# Side-chain replacements in a minibinder against a halobacterial EVE domain protein

The target is an EVE domain-containing protein from Halobacteria.

Target sequence: MPQLWLIPADEQSFNETLAKSRNLTPAPDKPDGFPDHARVWGVRTDPEHPDAPWKRNERNLEKMEPGDPLLVYRNSESRYVAAGRIGGPLWHTEWVRDEFWNGGPALDVFHIDQWTSIDLEPETVNRILEYEDSFWPQGLWRVADDRPTSRLLQRIEQEGASL

Starting binder sequence: GLTEEERQEAIAELKRIYRALLPIHEALRRARATVKAIAAAEGGGSPETRRALRIIRTLLDIVDAIAEIVVDLIYYLRGGDWDDEDAALQPQ

In silico complex, binder last:
């Protein structure tokens, strides 16, 4: 059963690494198989914060698999603006945060495959997934297994075909 | 570390903080909608409406960052290996 990930993005980070692909060839530690040019996102796992909030993210990274579907939620617009797939391998690095995210807490990086522009209101996604109308994802968000993710993915395929 | 009582008190406080963020988030979304309507009436906006939208968007990003940290802390304090992130926020 595919896992669906919801990815809320702040405006600055969205513009740096999601709105466009970035050239990653200068990174000295980029692993084999990670693309030279890609849209990327980061998971907040910096161990300099050992007391706290990163354990949820570590748990999610253990579950995350290449090929898992994802949706990008643009925080500043409160809209889902893209669909795609988790790309592997995971890349543990300080380089991406230092280069693009002002040295923030994200050390674990993945790329996004099959980026497709969409335009869905959060209320539409919430209704299909059976969330409260006011729901928005807080951080890297794993949609619970018992929610109707297949219906949402089918809707997104129909939306993509109409583009 | 924390006693079990202290842990449960901290979780309750974090849930109160999260719930206080909900109306702030909704107010910012409504403010954004209002400014967008003004910009549309102006034929695509003015420097004033563009500045207002930038400010509102920044505030939404801040609220989302705070909410994420609060959810992360609730998850941490509940302990163990949680598979159901929705449960961290639900009223009991």
């Amino acid at each position: 059963m595919p896992q669906l990930w919801l990815i809320p993005a702040d405006e600055q980070s969205f513009n740096e690494t999601l709105a466009k692909s970035r050239n990653l060839t200068p990174a000295p530690d980029k692993p084999d198989g990670f693309p030279d040019h890609a849209r990327v996102w980061g998971v907040r796992t910096d161990p300099e914060h050992p007391d706290a909030p990163w354990k949820r993210n570590e748990r999610n990274l253990e579950k995350m698999e290449p090929g898992d579907p994802l949706l990008v939620y643009r925080n500043s617009e409160s809209r889902y603006v893209a669909a795609g797939r988790i790309g592997g391998p995971l890349w543990h690095t300080e380089w991406v945060r230092d280069e693009f995210w002002n040295g923030g807490p994200a050390l674990d990086v993945f790329h996004i495959d099959q980026w497709t522009s969409i335009d869905l209101e959060p209320e539409t996604v919430n209704r299909i997934l059976e969330y409260e109308d006011s729901f928005w994802p807080q951080g890297l968000w794993r949609v619970a297994d018992d929610r109707p993710t297949s219906r949402l993915l089918q809707r997104i395929e129909q939306e993509g075909a109409s583009l | 570390g924390l006693t079990e009582e202290e842990r449960q008190e901290a979780i309750a406080e974090l849930k109160r903080i999260y719930r206080a963020l909900l109306p702030i988030h909704e107010a910012l979304r409504r403010a954004r909608a209002t400014v967008k309507a003004i910009a549309a009436a102006e034929g695509g906006g003015s420097p004033e409406t563009r500045r207002a939208l930038r400010i509102i968007r920044t505030l939404l990003d801040i609220v989302d960052a705070i909410a994420e940290i609060v959810v992360d802390l609730i998850y941490y304090l509940r302990g163990g290996d949680w598979d159901d992130e929705d449960a961290a926020l639900q009223p009991q």

Binding has not been measured; all structures and effects described here are computational predictions.

## Helices 1 and 2 and the approach to helix 3

Candidate 1 carries R29Y in helix 1 and A67Y in helix 2. Placed in the starting design, which serves as the initial reference, the pair shifts predicted binding very unfavorably. In the reference, binder Arg29 rests against target Ser78 and forms a salt bridge with Glu123, while binder Ala67 only grazes target Trp136 and Gln138. The candidate cannot be positioned reliably, so loss of the charge pair and crowding by a tyrosine are only possible explanations.

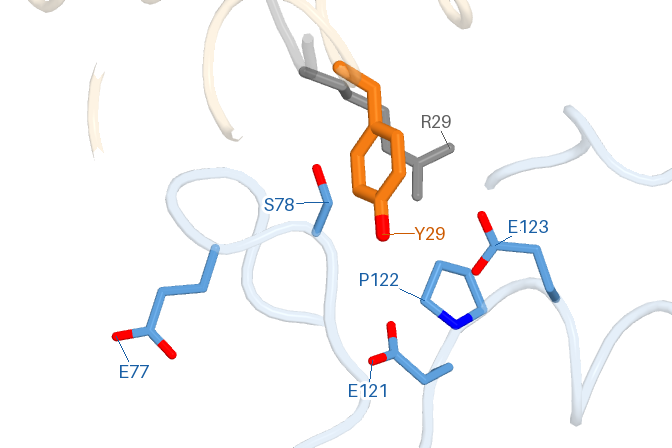
R29Y beside target Glu77, Ser78 and Glu123, with the old side chain gray, the new one orange and target residues blue. Each close-up shows one of several predicted models, with close polar atoms joined by dashes; only those that persist from model to model count as bonds in the text.

Candidate 2 combines D81L, in the loop before helix 3, with D86E in that helix. The pair is predicted to be affinity-enhancing, and this design becomes the reference. Leu81 gives up a salt bridge to target Arg59, and binder Asp83 loses one to target Lys63. Glu86 keeps the aspartate's contacts with target Tyr131, Trp141 and Arg147 and also reaches Phe135. That added packing may help, but binder Glu86 and Asp84 now approach like charges, target Glu132 and Asp146, so the contacts explain the gain poorly.

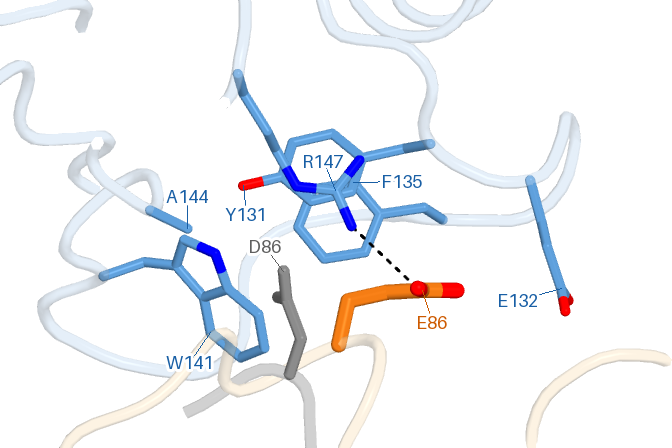
D86E among target Tyr131, Glu132, Phe135, Trp141 and Arg147.

Candidate 3 introduces E68K and Y75R in helix 2. Once both are in the sequence, affinity is expected to be far lower. In the reference, binder Glu68 lies against target Gln138 and Gly139, and binder Tyr75 against target Lys55, Arg56 and Arg59. No dependable binding geometry emerges for the candidate, but adding positive charge opposite this basic patch plausibly causes repulsion.

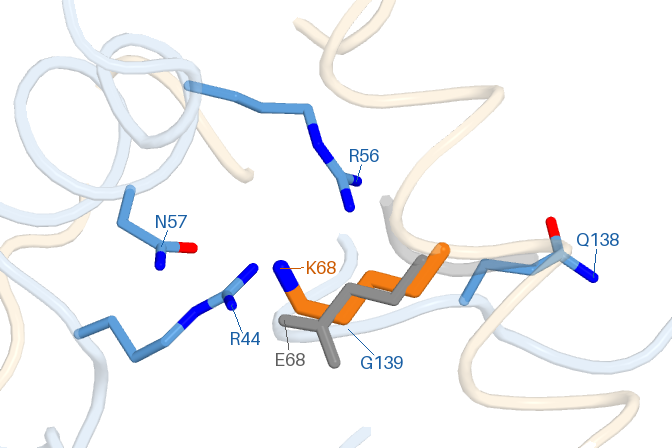
E68K, overlaid on the reference pose, near target Arg44, Arg56, Gln138 and Gly139.

Candidate 4 carries D64N in helix 2 and D84P in helix 3. Placed in the reference, they shift modelled binding favorably, and both are carried forward. Asn64 keeps the hydrogen bond to target Trp136 and adds packing against it, while losing the hydrogen bond to target Asn75. Binder Asp84 pairs with target Arg147 but also sits near the acidic Asp146, whereas Pro84 rests on target Trp141. Neighboring binder Glu85 exchanges a salt bridge to target Arg56 for a hydrogen bond and packing with Tyr131. Shedding charge beside aromatic surfaces may help at either site.

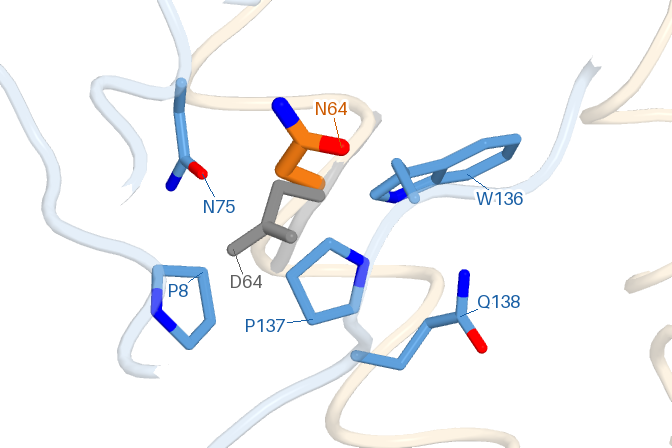
D64N next to target Asn75 and Trp136.

## Helix 3 and the aromatic patch

Candidate 5 combines E85D in helix 3 with Q90P in the tail. The computed annotation is essentially affinity-neutral, and the reference stands. Like the glutamate, Asp85 hydrogen bonds to target Tyr131, Trp141 and the Ala144 backbone and pairs with Arg147, suggesting that either acid fits. It adds a backbone hydrogen bond to target Arg147, while binder Glu68 loses the salt bridge it makes to target Arg44 in this reference. Pro90 gives up only a faint contact with target Glu132.

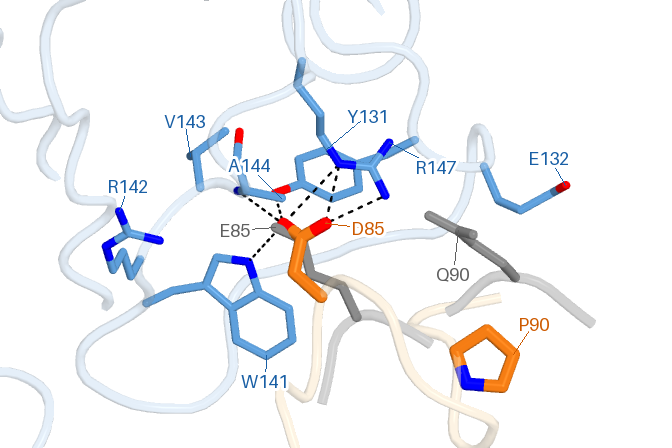
E85D and Q90P with target Tyr131, Glu132, Trp141, Ala144 and Arg147.

Candidate 6 introduces E68S and E85Y. With both present, predicted affinity is lower. Ser68 loses the salt bridge to target Arg44 and scarcely reaches Gln138 and Gly139. Tyr85 still leans on target Trp141 but forfeits the glutamate's hydrogen bonds and its pairing with target Arg147. Removal of either carboxylate could account for the decline.

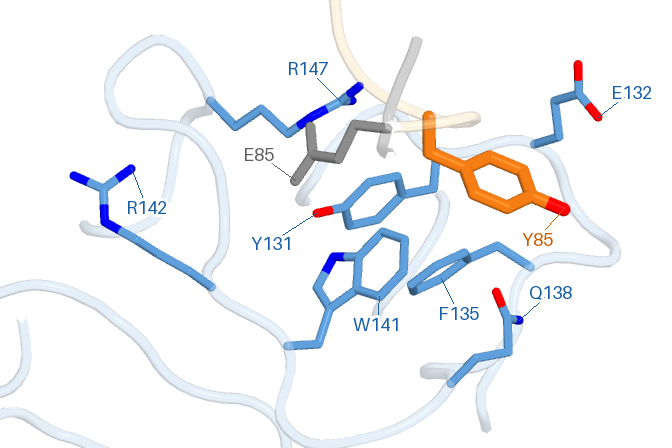
E85Y near target Tyr131, Trp141 and Arg147.

## Helix 2 and the basic patch

Candidate 7 carries R29K in helix 1 and V71Q in helix 2. They leave predicted binding about where it is, and neither is retained. Lys29 loses the salt bridge to target Glu123. Gln71 trades the valine's packing against target Arg56 and Gln138 for a hydrogen bond to the latter. The binder also shifts: its Asn64 loses contact with target Trp136, its Ala67 meets target Gln138, and its Glu68 hydrogen bonds to target Asn57. Gains and losses appear to balance.

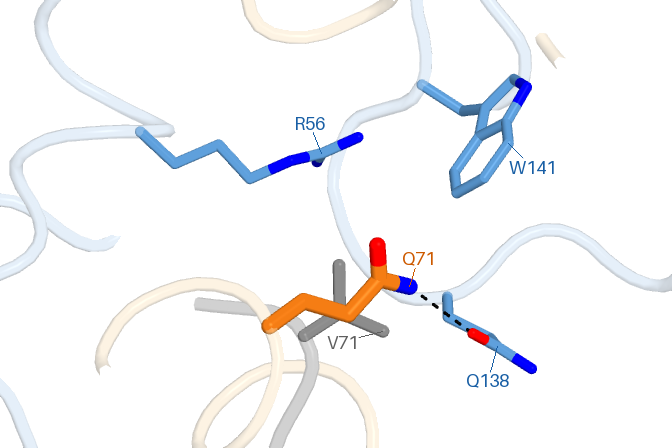
V71Q with target Arg56, Gln138 and Trp141.

Candidate 8 combines E68D and L73G in helix 2. The prediction marks the pair as strongly affinity-reducing. Asp68 keeps the salt bridge to target Arg44 but not the packing against Gln138 and Gly139, and Gly73 loses the leucine's contact with target Pro53. Binder Val71 also parts from target Arg56. Charge alone may be insufficient at position 68, or glycine may destabilize the helix.

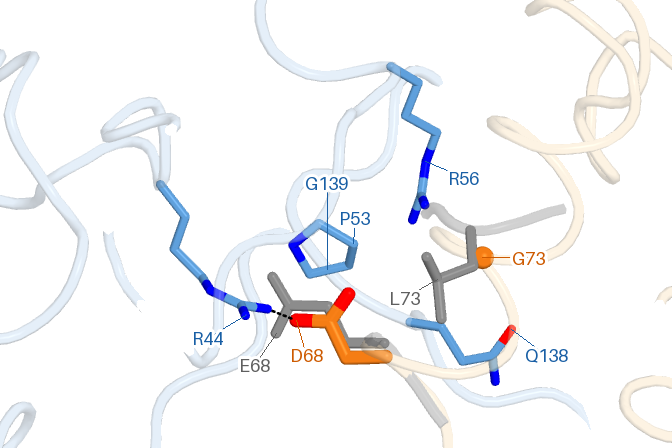
E68D and L73G with target Arg44, Pro53, Gln138 and Gly139.

Candidate 9 introduces I69W and Y75E, also in helix 2. Once they are in the sequence, computed affinity is much lower. Binder Ile69 only brushes target Arg44, and Trp69 finds no stable partner. Glu75 forms a salt bridge with target Arg59 in place of the tyrosine's hydrogen bond and stays against Arg56, but leaves Lys55. Farther away, binder Glu85 loses its hydrogen bonds to target Tyr131 and Trp141. The new charge pair apparently cannot offset the missing ring, the added bulk at position 69, or both.

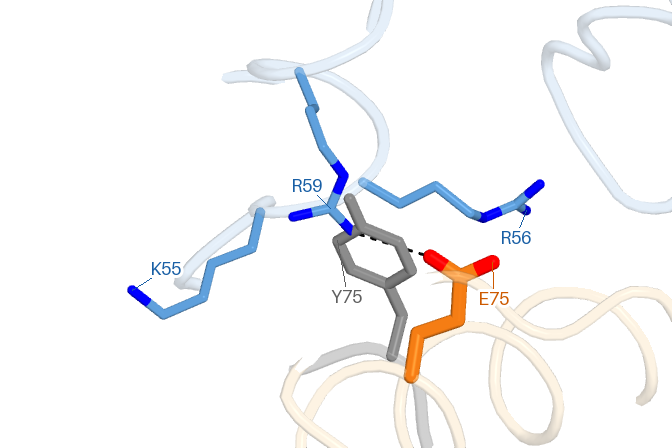
Y75E facing target Lys55, Arg56 and Arg59.

## The center of the interface and its flanks

Candidate 10 carries N64S in helix 2 and A87L in helix 3. Together they shift predicted binding favorably, giving a new reference. The smaller Ser64 still contacts target Asn75 and hydrogen bonds to Trp136, though it no longer packs against that ring. Leu87, like the alanine, has no lasting target contact. Adjacent binder Ala88 gains a backbone-to-backbone hydrogen bond with target Glu132, while binder Glu85 loses packing with target Arg147. A reseating of helix 3 may underlie the gain, but neither replacement is isolated.

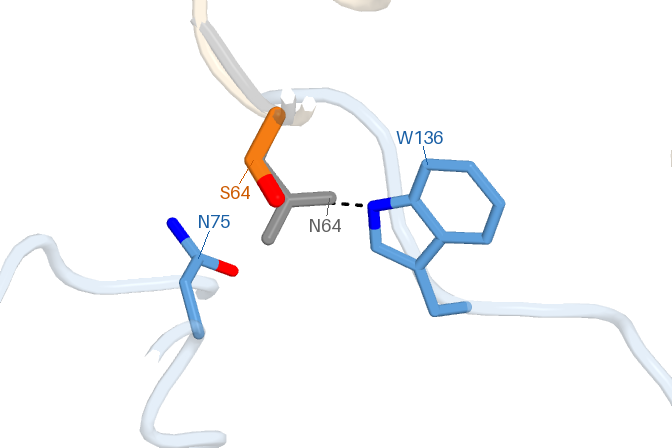
N64S beside target Asn75 and Trp136.

Candidate 11 combines R32M in helix 1 with E85D. The pair is modelled as roughly affinity-neutral and is not kept. Met32 stays against target Glu77 but lacks the arginine's hydrogen bonds to target Ser78 and the backbone of Ser76 and Glu77, which suggests that those bonds add little. Asp85 reproduces the glutamate's interactions with target Tyr131, Ala144 and Arg147.

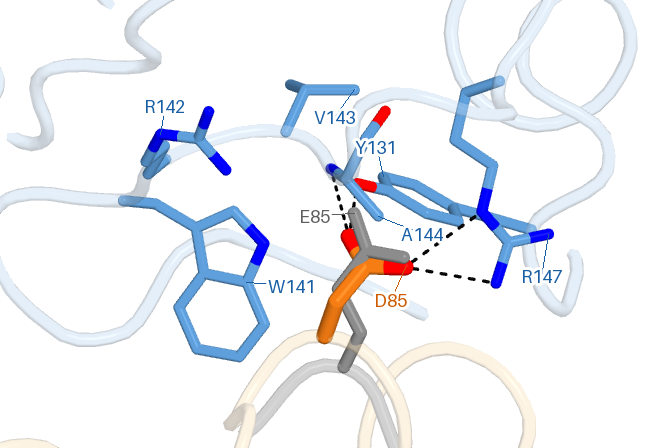
E85D among target Tyr131, Ala144 and Arg147.

Candidate 12 introduces V71A and Q90F. With these in the sequence, expected affinity is about unchanged, and the reference remains. Ala71 only skims target Arg56 and Gln138, where the valine packs, and position 90 moves from a marginal contact with target Glu132 to similarly faint ones with Gln138 and Trp141. New packing of binder Trp82 on target Arg56 and binder Pro91 on target Tyr131 may compensate for this and for hydrogen bonds lost by binder Ser64 and Glu85.

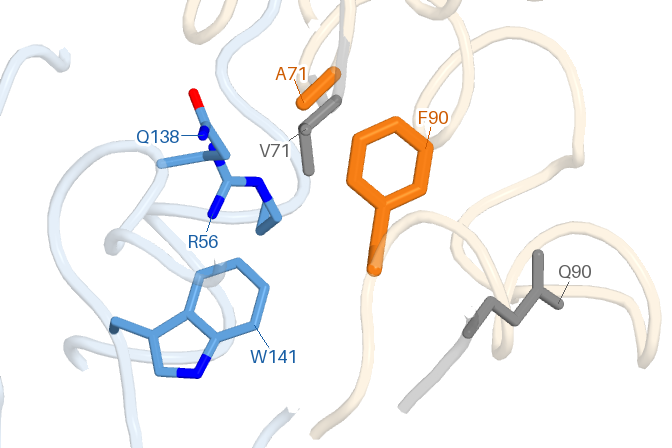
V71A and Q90F with target Arg56, Gln138 and Trp141.

## The charged edges along helices 1 and 2

Candidate 13 carries D72G and Y75R in helix 2. Placed in the reference, they produce a large unfavorable shift in predicted binding. Gly72 makes a backbone hydrogen bond to target Trp54 but loses the salt bridge to Arg56. Arg75 brings a positive charge against that same target arginine and lacks the tyrosine's packing with Lys55 and Arg59. Attraction to the basic patch probably gives way to repulsion.

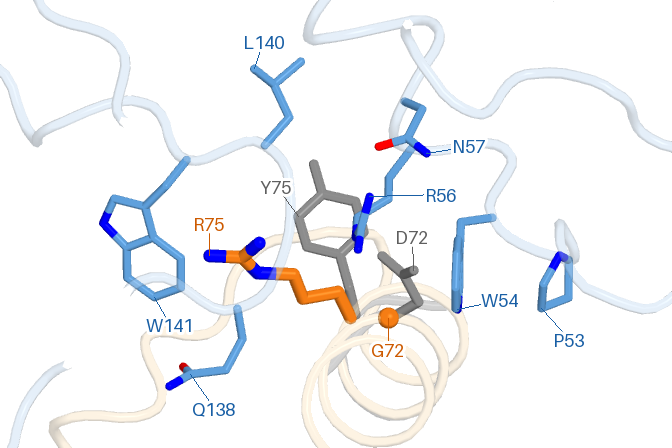
D72G and Y75R near target Pro53, Trp54 and Arg56.

Candidate 14 combines R29K and R32L in helix 1. The predicted annotation is approximately affinity-neutral, so the reference is kept. Here Lys29 preserves both the contact with target Ser78 and the salt bridge to Glu123. Leu32, like methionine, rests on target Glu77 without hydrogen bonding, again implying that packing suffices at this position.

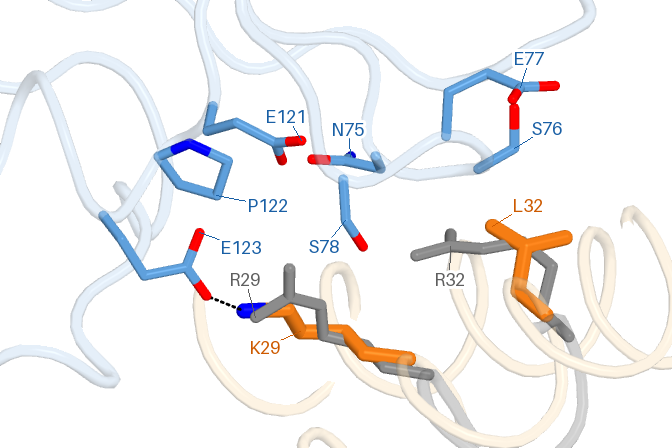
R29K and R32L with target Ser76, Glu77, Ser78 and Glu123.

Candidate 15 introduces V71A and D72P in helix 2. Once both are present, modelled affinity is far lower. Ala71 and Pro72 make only glancing contact with target Arg56, so the valine's packing and the aspartate's salt bridge are gone. Binder Lys36 and Ala88 also lose their links to target Glu77 and Glu132, respectively. Because V71A is tolerated in candidate 12, the likelier cause is the proline, which removes a charge and can distort a helix.

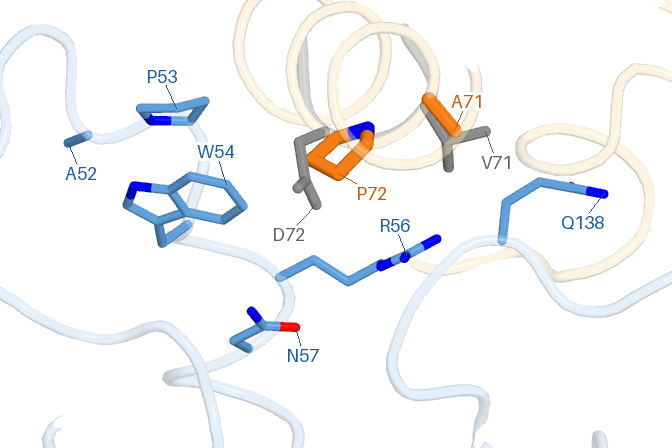
V71A and D72P near target Pro53, Arg56 and Gln138.

## The interface as a whole

The best design overall is candidate 10, whose predicted binding is far better than that of the start and whose interface is modelled with confidence. It differs from the start by D64S, D81L, D84P, D86E and A87L.

Final binder sequence: GLTEEERQEAIAELKRIYRALLPIHEALRRARATVKAIAAAEGGGSPETRRALRIIRTLLDIVSAIAEIVVDLIYYLRGGLWDPEELALQPQ

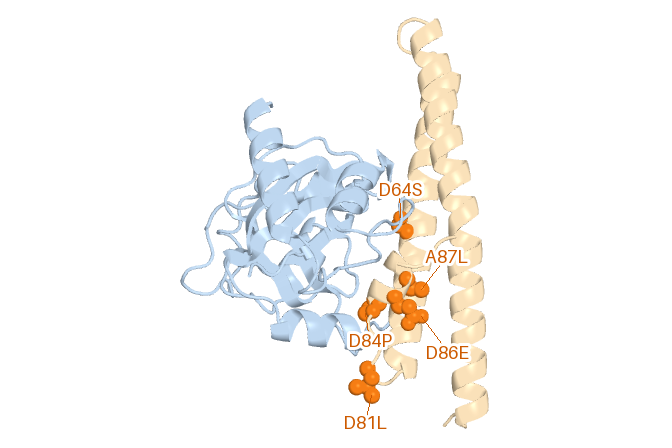
The final complex, with the target pale blue, the binder pale orange and side chains that differ from the start as orange spheres.

The predictions favor a binder whose helix 2 meets the target's basic patch with both acids and packing surface. Binder Glu68 pairs with target Arg44 and is long enough to reach Gln138 and Gly139, binder Asp72 pairs with target Arg56, and the ring of binder Tyr75 lies across target Lys55, Arg56 and Arg59. Near target Trp136, which binder Leu22 and His25 also contact, they favor a small, neutral hydrogen-bonding residue at position 64. In helix 3, they favor proline at 84 against target Trp141 and either acid at 85 to engage target Tyr131, Ala144 and Arg147.

Other binder positions appear more permissive: 29 accepts arginine or lysine, 32 accepts arginine, methionine or leucine, and 71 accepts valine, glutamine or alanine. Since all replacements come in pairs, each single-site preference is an inference. The predictions most clearly disfavor designs that put positive charge opposite the basic patch, glycine or proline within helix 2, a charged residue in place of binder Tyr75, or bulky aromatics at positions 29, 67 or 69.